Side-chain recognition between a minibinder and a SnoaL-like protein

The binder covers a surface of mixed helix and sheet on its target, a SnoaL-like domain-containing protein from Bacteroidota. One target helix presents alanines and a phenylalanine among polar side chains. Beside it, strands expose leucine and isoleucine, bordered by asparagine, glutamine, lysine and a loop glutamate.

Target sequence: MADKAALKELIDEVAMLADKRDVHAQVQLFTENAISDTYAEGNLILGLKGRTAMEAAFTNFLKNIDTVYHFNGQQQFTINGDNATGTSYCMITLIGMENGKKMKTSIGAVYQDDYVYENNHWLIAKRTGDFQWQEKREVGH

Starting binder, a helical minibinder of 87 residues: MDAVERADDAVDAGLTAAQLRKRIREVKDFIASNKRQAARLRKLLAGRKGPARRNSAPYMVLKMLEKNVPALKRELVRLKAHLKAAQ

In silico complex, binder last:
Amino acid sequence: MADKAALKELIDEVAMLADKRDVHAQVQLFTENAISDTYAEGNLILGLKGRTAMEAAFTNFLKNIDTVYHFNGQQQFTINGDNATGTSYCMITLIGMENGKKMKTSIGAVYQDDYVYENNHWLIAKRTGDFQWQEKREVGH
Amino acid sequence: MDAVERADDAVDAGLTAAQLRKRIREVKDFIASNKRQAARLRKLLAGRKGPARRNSAPYMVLKMLEKNVPALKRELVRLKAHLKAAQ
């Protein structure tokens, strides 16, 4: 029970730190050699290995985005000792300028995560994200 | 150089030569990785046109990777200049 609550707090904190643009703190919630793979349409669209690579990629991604907003939803965890797995849903909103237009991108994401417990806290060892749907619209249209 | 780049440049100016060499290796690796993944996505998107291309997640990531490469190249230039000054 306490471990499932801690895992919920972990994935919510990852999202909150991303929205605050505190990428350095965000990647500390992953293991040093964590894998972060993102899929869409059944294809790997972004593969990252390690905190340093993730920090660089997330930092550069955010430079191109005026607003990032994550809203976490359904979650389910399975815990086995110092290891856990989980599924969590996230709605992602990105707002930025493209060719002089203010564009909003909405993404329905599902994450399949592997977690490890170390040094009195849970960390994400592997995150496989699936962008199951995406919509892009000009703001106000 | 934008405000984020100026802040990064100020931090880099305070690094030791050993730290600068490590960061240069990392940035080179990031450039190579971004180019590899962008090439894969270009192949995935080949033949796709209009909104089916522009509104897709592969396209969104491709545009991010394409923007990353010039920014990383500028960072690499700054790091090499700081390394020269630190030696």
């Amino acid at each position: 029970m306490a471990d499932k609550a801690a895992l919920k707090e972990l994935i919510d904190e990852v999202a909150m730190l991303a929205d605050k643009r505190d990428v350095h703190a965000q990647v500390q919630l992953f293991t040093e050699n964590a894998i972060s793979d993102t899929y869409a349409e059944g294809n790997l669209i972004l593969g990252l290995k390690g905190r340093t690579a993730m920090e660089a990629a997330f930092t550069n991604f955010l430079k191109n985005i005026d607003t990032v907003y994550h809203f976490n939803g359904q979650q389910q965890f399975t815990i086995n000792g110092d290891n856990a797995t989980g599924t969590s849903y996230c709605m992602i909103t990105l707002i930025g300028m493209e060719n002089g237009k203010k564009m909003k991108t909405s993404i329905g994401a599902v994450y399949q995560d592997d977690y490890v417990y170390e040094n009195n806290h849970w960390l994400i060892a592997k995150r496989t994200g699936d962008f199951q749907w995406q919509e892009k619209r000009e703001v106000g249209h | 150089m934008d405000a984020v780049e100026r802040a990064d440049d100020a931090v880099d100016a305070g690094l030791t030569a050993a730290q600068l060499r490590k960061r240069i290796r990392e940035v080179k690796d990031f450039i190579a990785s971004n180019k590899r993944q962008a090439a894969r996505l270009r192949k995935l998107l080949a033949g796709r046109k209009g909104p089916a291309r522009r509104n897709s997640a592969p396209y969104m990531v491709l545009k991010m990777l394409e923007k990353n490469v010039p920014a990383l190249k500028r960072e690499l230039v700054r790091l090499k200049a700081h390394l020269k000054a630190a030696q």

At the start, binder helix 2 runs from target T52 to target N43, and helix 4 reaches from target E41 to target N64. Each trial is compared with the parent sequence, meaning the best design up to that point. All structures and effects on binding are computed, and none is measured.

Trial 1. Taken alone, the L41W variant is predicted to bind far less tightly than the parent sequence. Binder L41, in helix 2, rests against target I45, whereas the tryptophan variant cannot be placed on the target with confidence. The indole may be too bulky for a space that accommodates leucine, although there is no reliable structure to confirm a clash. Leucine stays.

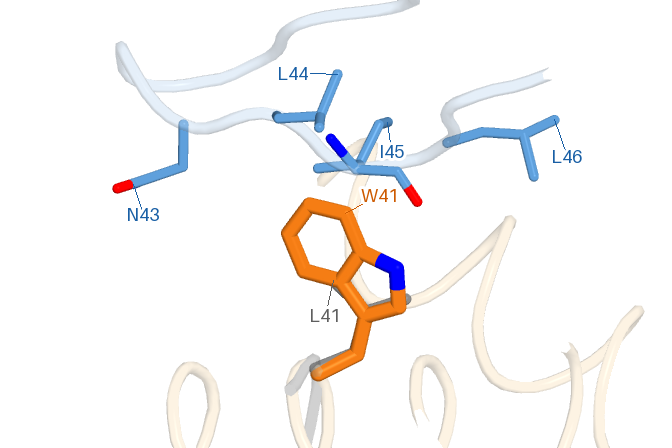
L41W, with the variant laid onto the earlier design's pose, showing the old side chain in gray, the new one in orange and target N43, L44, I45 and L46 in blue. Throughout, dashed lines are the polar contacts of just the one model drawn; the text counts only contacts that most of the models share.

Trial 2. In the calculations, V4I appears to be neutral. Binder V4, in helix 1, has no steady partner on the target, and the extra carbon of isoleucine only grazes target K63. So marginal a contact probably buries little surface, and the change is not kept.

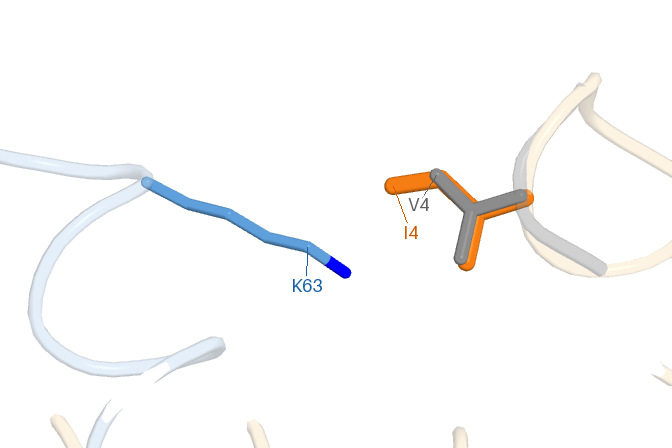
V4I beside target K63, with the old binder laid onto the new pose.

Trial 3. Against the parent sequence, N55H with K67H is predicted to leave binding about the same. In binder helix 3, H55 lies against target K136 as asparagine does, and keeps the backbone hydrogen bond to target Q134. In helix 4, H67 only brushes target N64, against which the longer lysine packs. Neither change is carried forward.

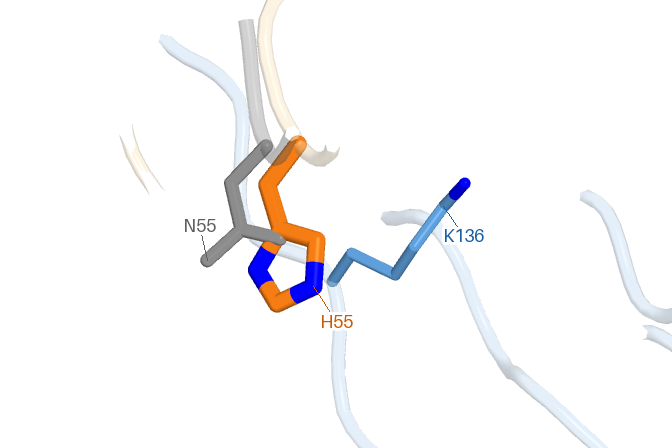
N55H with target K136.

Trial 4. After E26Y, the computed affinity for the target is lower. Both glutamate and tyrosine at this helix 2 position lie against target T52, so the contacts do not explain the loss. The site may prefer a flexible, charged side chain to an aromatic ring. Binder E26 remains.

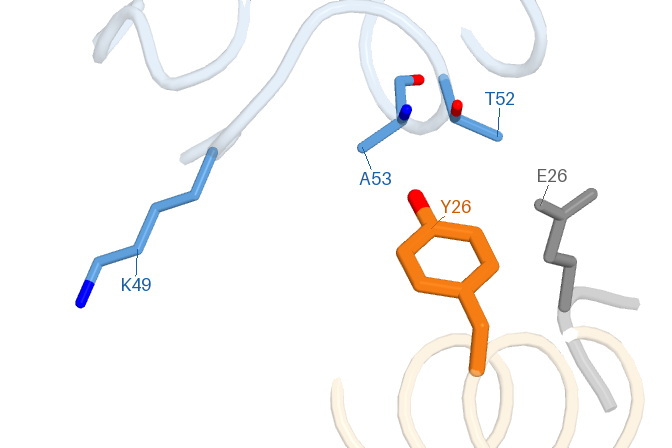
E26Y with target K49, T52 and A53.

Trial 5. For R48N, the prediction is greatly weakened binding. Binder R48 reaches from a loop to form a salt bridge with target E41, while asparagine, shorter and uncharged, makes no lasting contact. Binder P58 also loses its packing against target E41, although binder A57 gains a backbone hydrogen bond to target Q134. Loss of the charge pair is the likeliest cause, and arginine is retained.

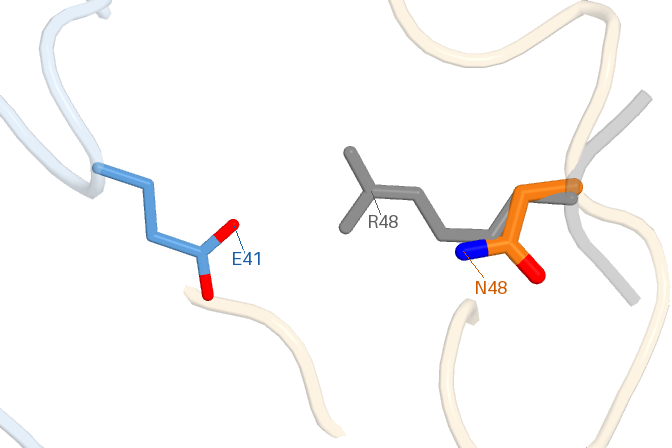
R48N with target E41.

Trial 6. The variant combining F30M and N68F is expected to bind more strongly. In binder helix 2, M30 keeps the contacts of phenylalanine with target A53 and A56 but gives up target T52. In helix 4, where N68 meets only target N60, F68 also covers target A56 and A57. Alanines leave a low, nonpolar surface that plausibly suits an aromatic ring, but the trial does not separate the two changes. Both enter the parent sequence.

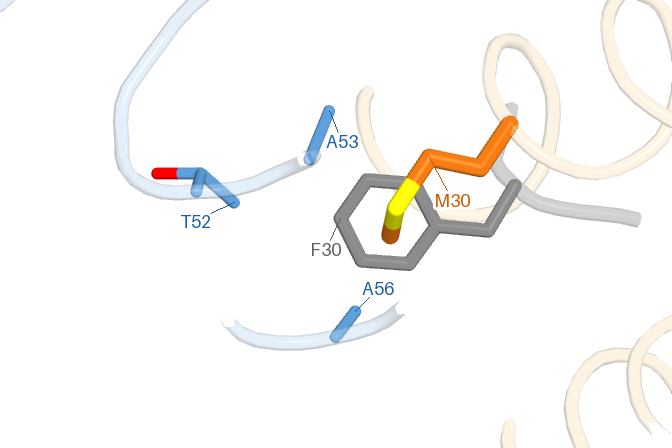
F30M with target T52, A53 and A56.

Trial 7. As modelled, M30V appears to compromise binding. Binder M30 reaches target A53 and A56, whereas valine has no steady contact, and binder R40 also stops packing against target L44. Since phenylalanine and methionine both span the gap to the target helix, valine is probably too short. Its branched β carbon is also less suited to a helix. Methionine stays.

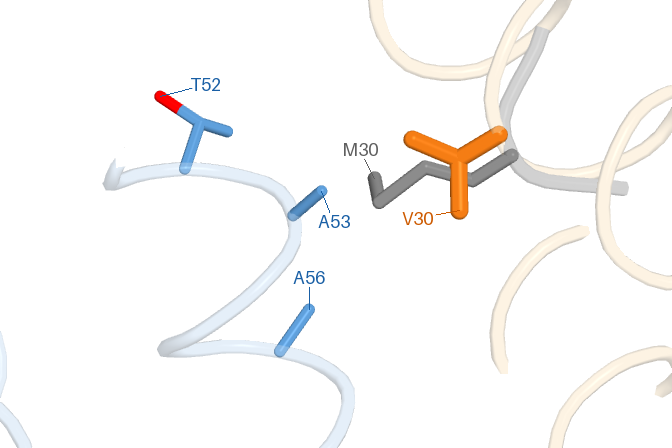
M30V with target T52, A53 and A56.

Trial 8. Relative to the parent sequence, K67Q is predicted to make the binder neither better nor poorer. Binder K67 now both packs against target N64 and hydrogen-bonds to it, and glutamine preserves only the hydrogen bond. This suggests that the positive charge and extra packing matter little here. The parent sequence keeps lysine.

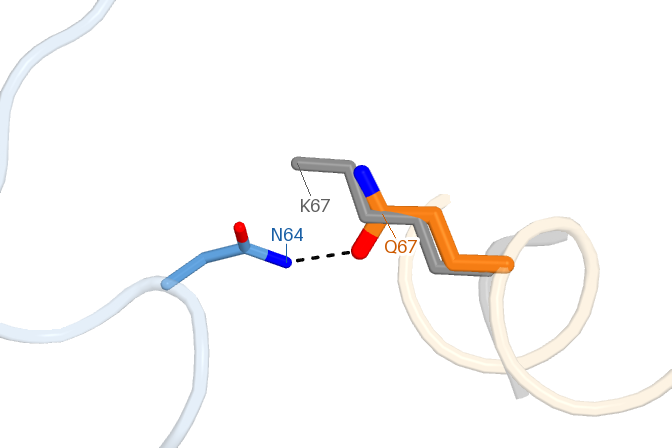
K67Q with target N64.

Trial 9. After L44I and A52E together, the predicted affinity is about the same. Isoleucine at binder position 44, in helix 2, sits against target N43 just as its isomer leucine does. Binder position 52, in helix 3, has no stable contact as either alanine or glutamate. The pair is set aside.

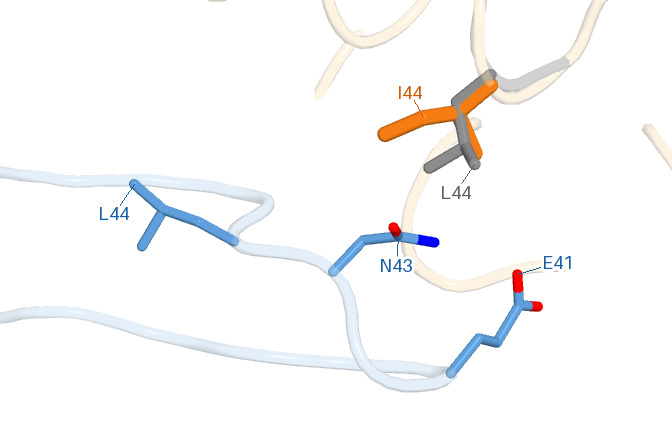
Binder L44I with target E41, N43 and L44.

Trial 10. For M64F, the prediction is improved binding. Binder M64, in helix 4, touches target L46 and F61 and makes a backbone hydrogen bond to target N60. Phenylalanine instead packs against target A57, N60 and F61, and a rigid ring may fit well between the small alanine and the target's own aromatic ring. Elsewhere, binder D2 gains a salt bridge with target K63 and binder V4 settles against target T59, so the benefit may not be wholly local. F64 is carried forward.

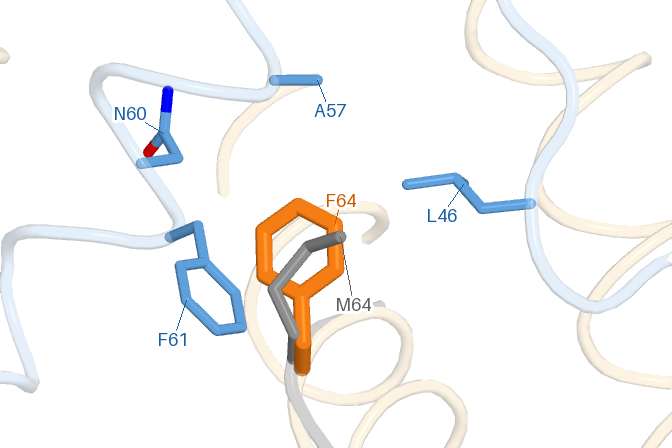
M64F with target L46, A57, N60 and F61.

Trial 11. On its own, the N34S variant may well bind as tightly as the parent sequence, according to the prediction. Binder N34, in helix 2, only skims target L46, and serine loses that contact, while binder E26 picks up packing against target T52. The asparagine seems to contribute little, but with no advantage to serine it stays.

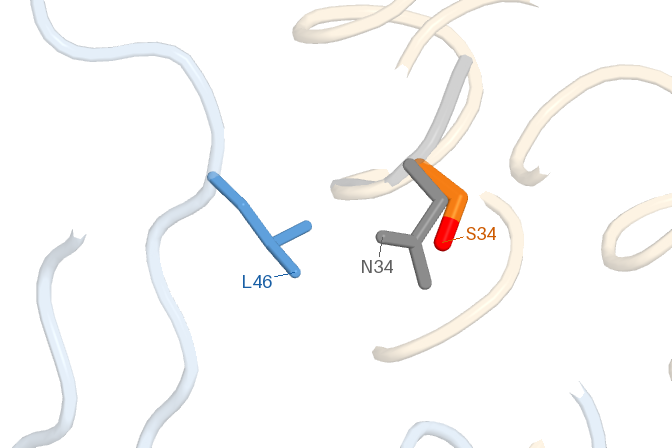
N34S with target L46.

Trial 12. In the modelled complex, E75R appears to boost binding. Binder E75, in helix 4, has no steady contact, and arginine only just reaches target A56. More happens along binder helix 2, where E26 gains a hydrogen bond and packing with target T52, M30 also meets T52, and Q37 loses its hydrogen bond and packing with target G47. The charge reversal may therefore act indirectly, by altering how the binder sits. R75 joins the parent sequence.

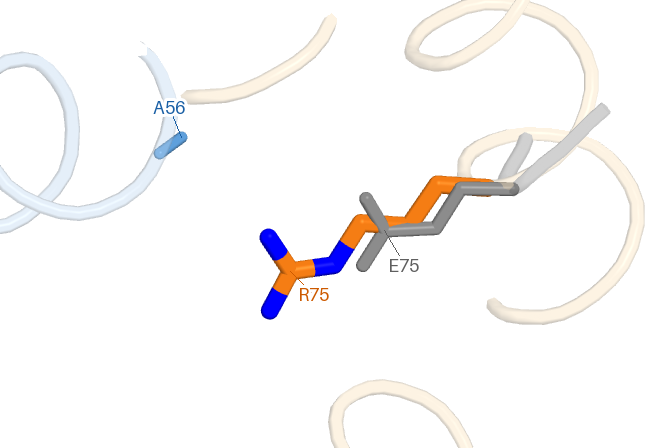
E75R with target A56.

Trial 13. Against the parent sequence, P51E with A52E is predicted to leave binding essentially unchanged. Neither helix 3 position holds on to the target before or after, so the new carboxylates probably face solvent. Binder M60 gains contact with target I107, while binder S56 loses its backbone hydrogen bond to target Q134. Neither glutamate is adopted.

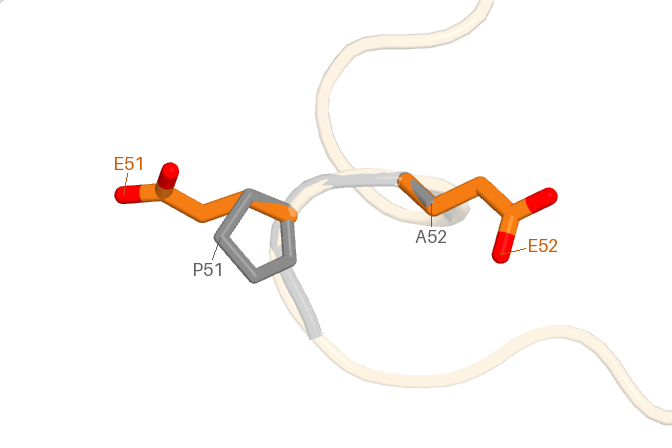
P51E and A52E, with no target residue close enough to be drawn.

Trial 14. After A57I, the expected affinity is much the same. Binder A57, in helix 4, lightly touches target A40, I45, F131 and Q134, and isoleucine packs more firmly against target A40, I107 and Q134. Binder M60 gains contact with target L94, but binder S56 loses its backbone hydrogen bond to target Q134 and binder V61 its packing against target L46. The gains and losses may cancel. Alanine is retained.

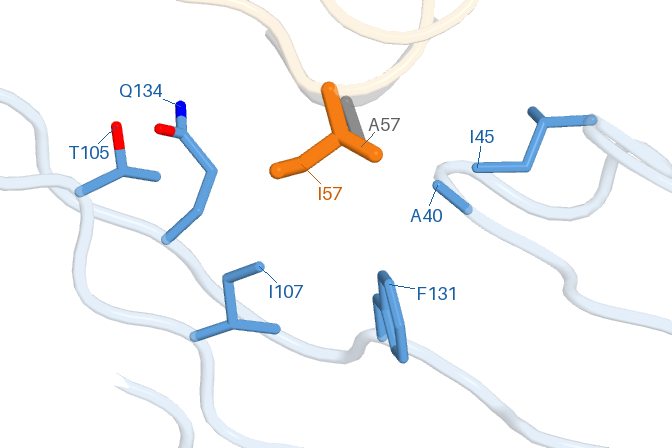
A57I with target A40, I45, T105, I107, F131 and Q134.

Trial 15. For A71L, the prediction is no real change in binding. Leucine at this helix 4 position turns a glancing contact with target N60 into close packing. A hydrocarbon side chain may gain little from covering a polar amide, and the change is not kept.

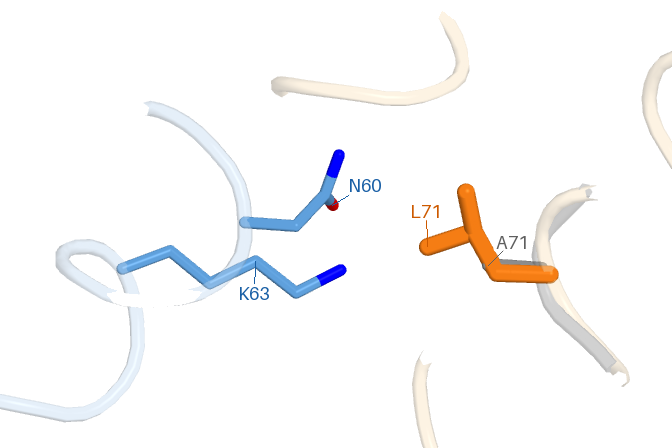
A71L with target N60 and K63.

Trial 16. The N55D variant is expected to bind about as strongly as the parent sequence. Like asparagine and histidine at this binder position, aspartate keeps the backbone hydrogen bond to target Q134 and lies against target K136. Its charge yields no salt bridge with that lysine. Reliance on the backbone would explain why all three side chains are tolerated. Asparagine remains.

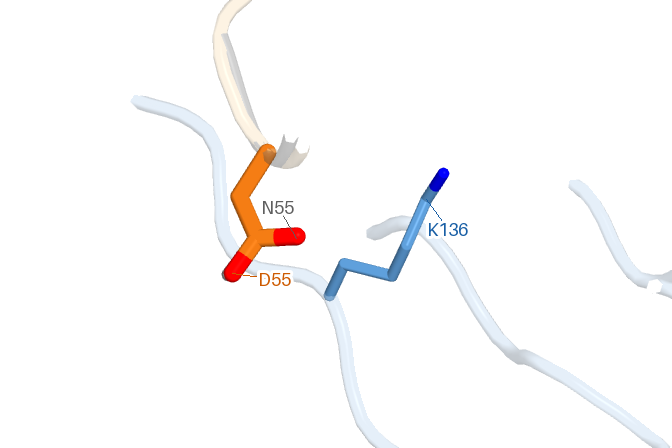
N55D with target K136.

Trial 17. Taken together, E5W and R48K are predicted to make the binder hold the target less tightly. Binder position 5, in helix 1, has no steady target contact in either form, and binder K48 keeps the salt bridge with target E41. Binder R40 even gains a hydrogen bond to the backbone of target L44, and binder F64 gains contact with target L46, so the contacts do not account for the decline. Lysine may pair less well than arginine, or tryptophan may be unfavorable in helix 1, but neither change is tested alone. Both are dropped.

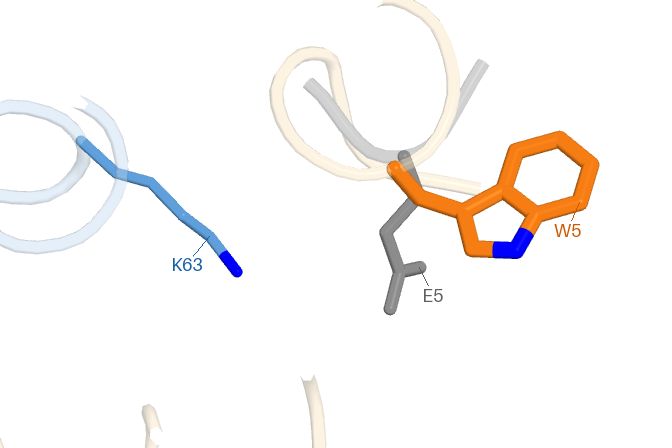
E5W with target K63.

The best design of the series is that of trial 12, which carries F30M, M64F, N68F and E75R. It is predicted to bind far better than the starting design, and its interface is modelled with confidence.

Final sequence: MDAVERADDAVDAGLTAAQLRKRIREVKDMIASNKRQAARLRKLLAGRKGPARRNSAPYMVLKFLEKFVPALKRRLVRLKAHLKAAQ

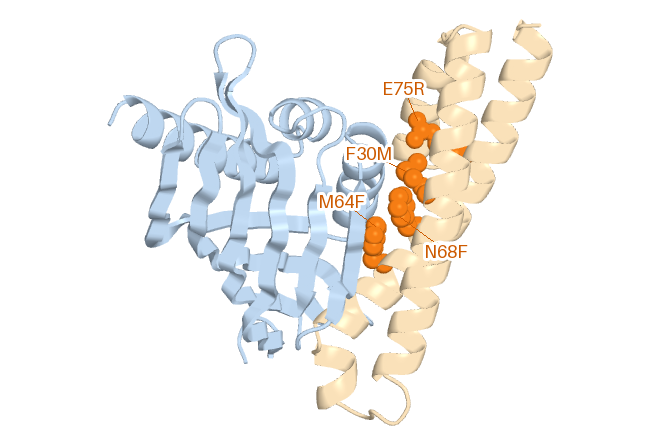
The whole final complex, with the target in pale blue, the binder in pale orange and the side chains that differ from the start as orange spheres.

The predictions favor a binder that covers the target helix with large nonpolar side chains. Binder F64 lies against target A57, N60 and F61, and binder F68 against target A56, A57 and N60, although the evidence for F68 comes only from its pairing with M30. Binder position 30 calls for the reach of a residue such as methionine, which in the final design meets target T52 and A53. Around this patch, glutamate is preferred to tyrosine at binder position 26, and arginine to glutamate at position 75, despite little direct contact by the arginine.

Toward the target's strands, the predictions favor leucine at binder position 41, against target I45, and arginine at position 48, paired with target E41. Binder Q37, P58 and V61 also pack in this region, though no trial tests alternatives. The changes to avoid are tryptophan at binder position 41, a short neutral residue at 48, valine at 30, tyrosine at 26, and E5W combined with R48K. The substitutions tried at binder positions 4, 34, 44, 51, 52, 55, 57, 67 and 71 are tolerated but bring no predicted gain, even where they add packing.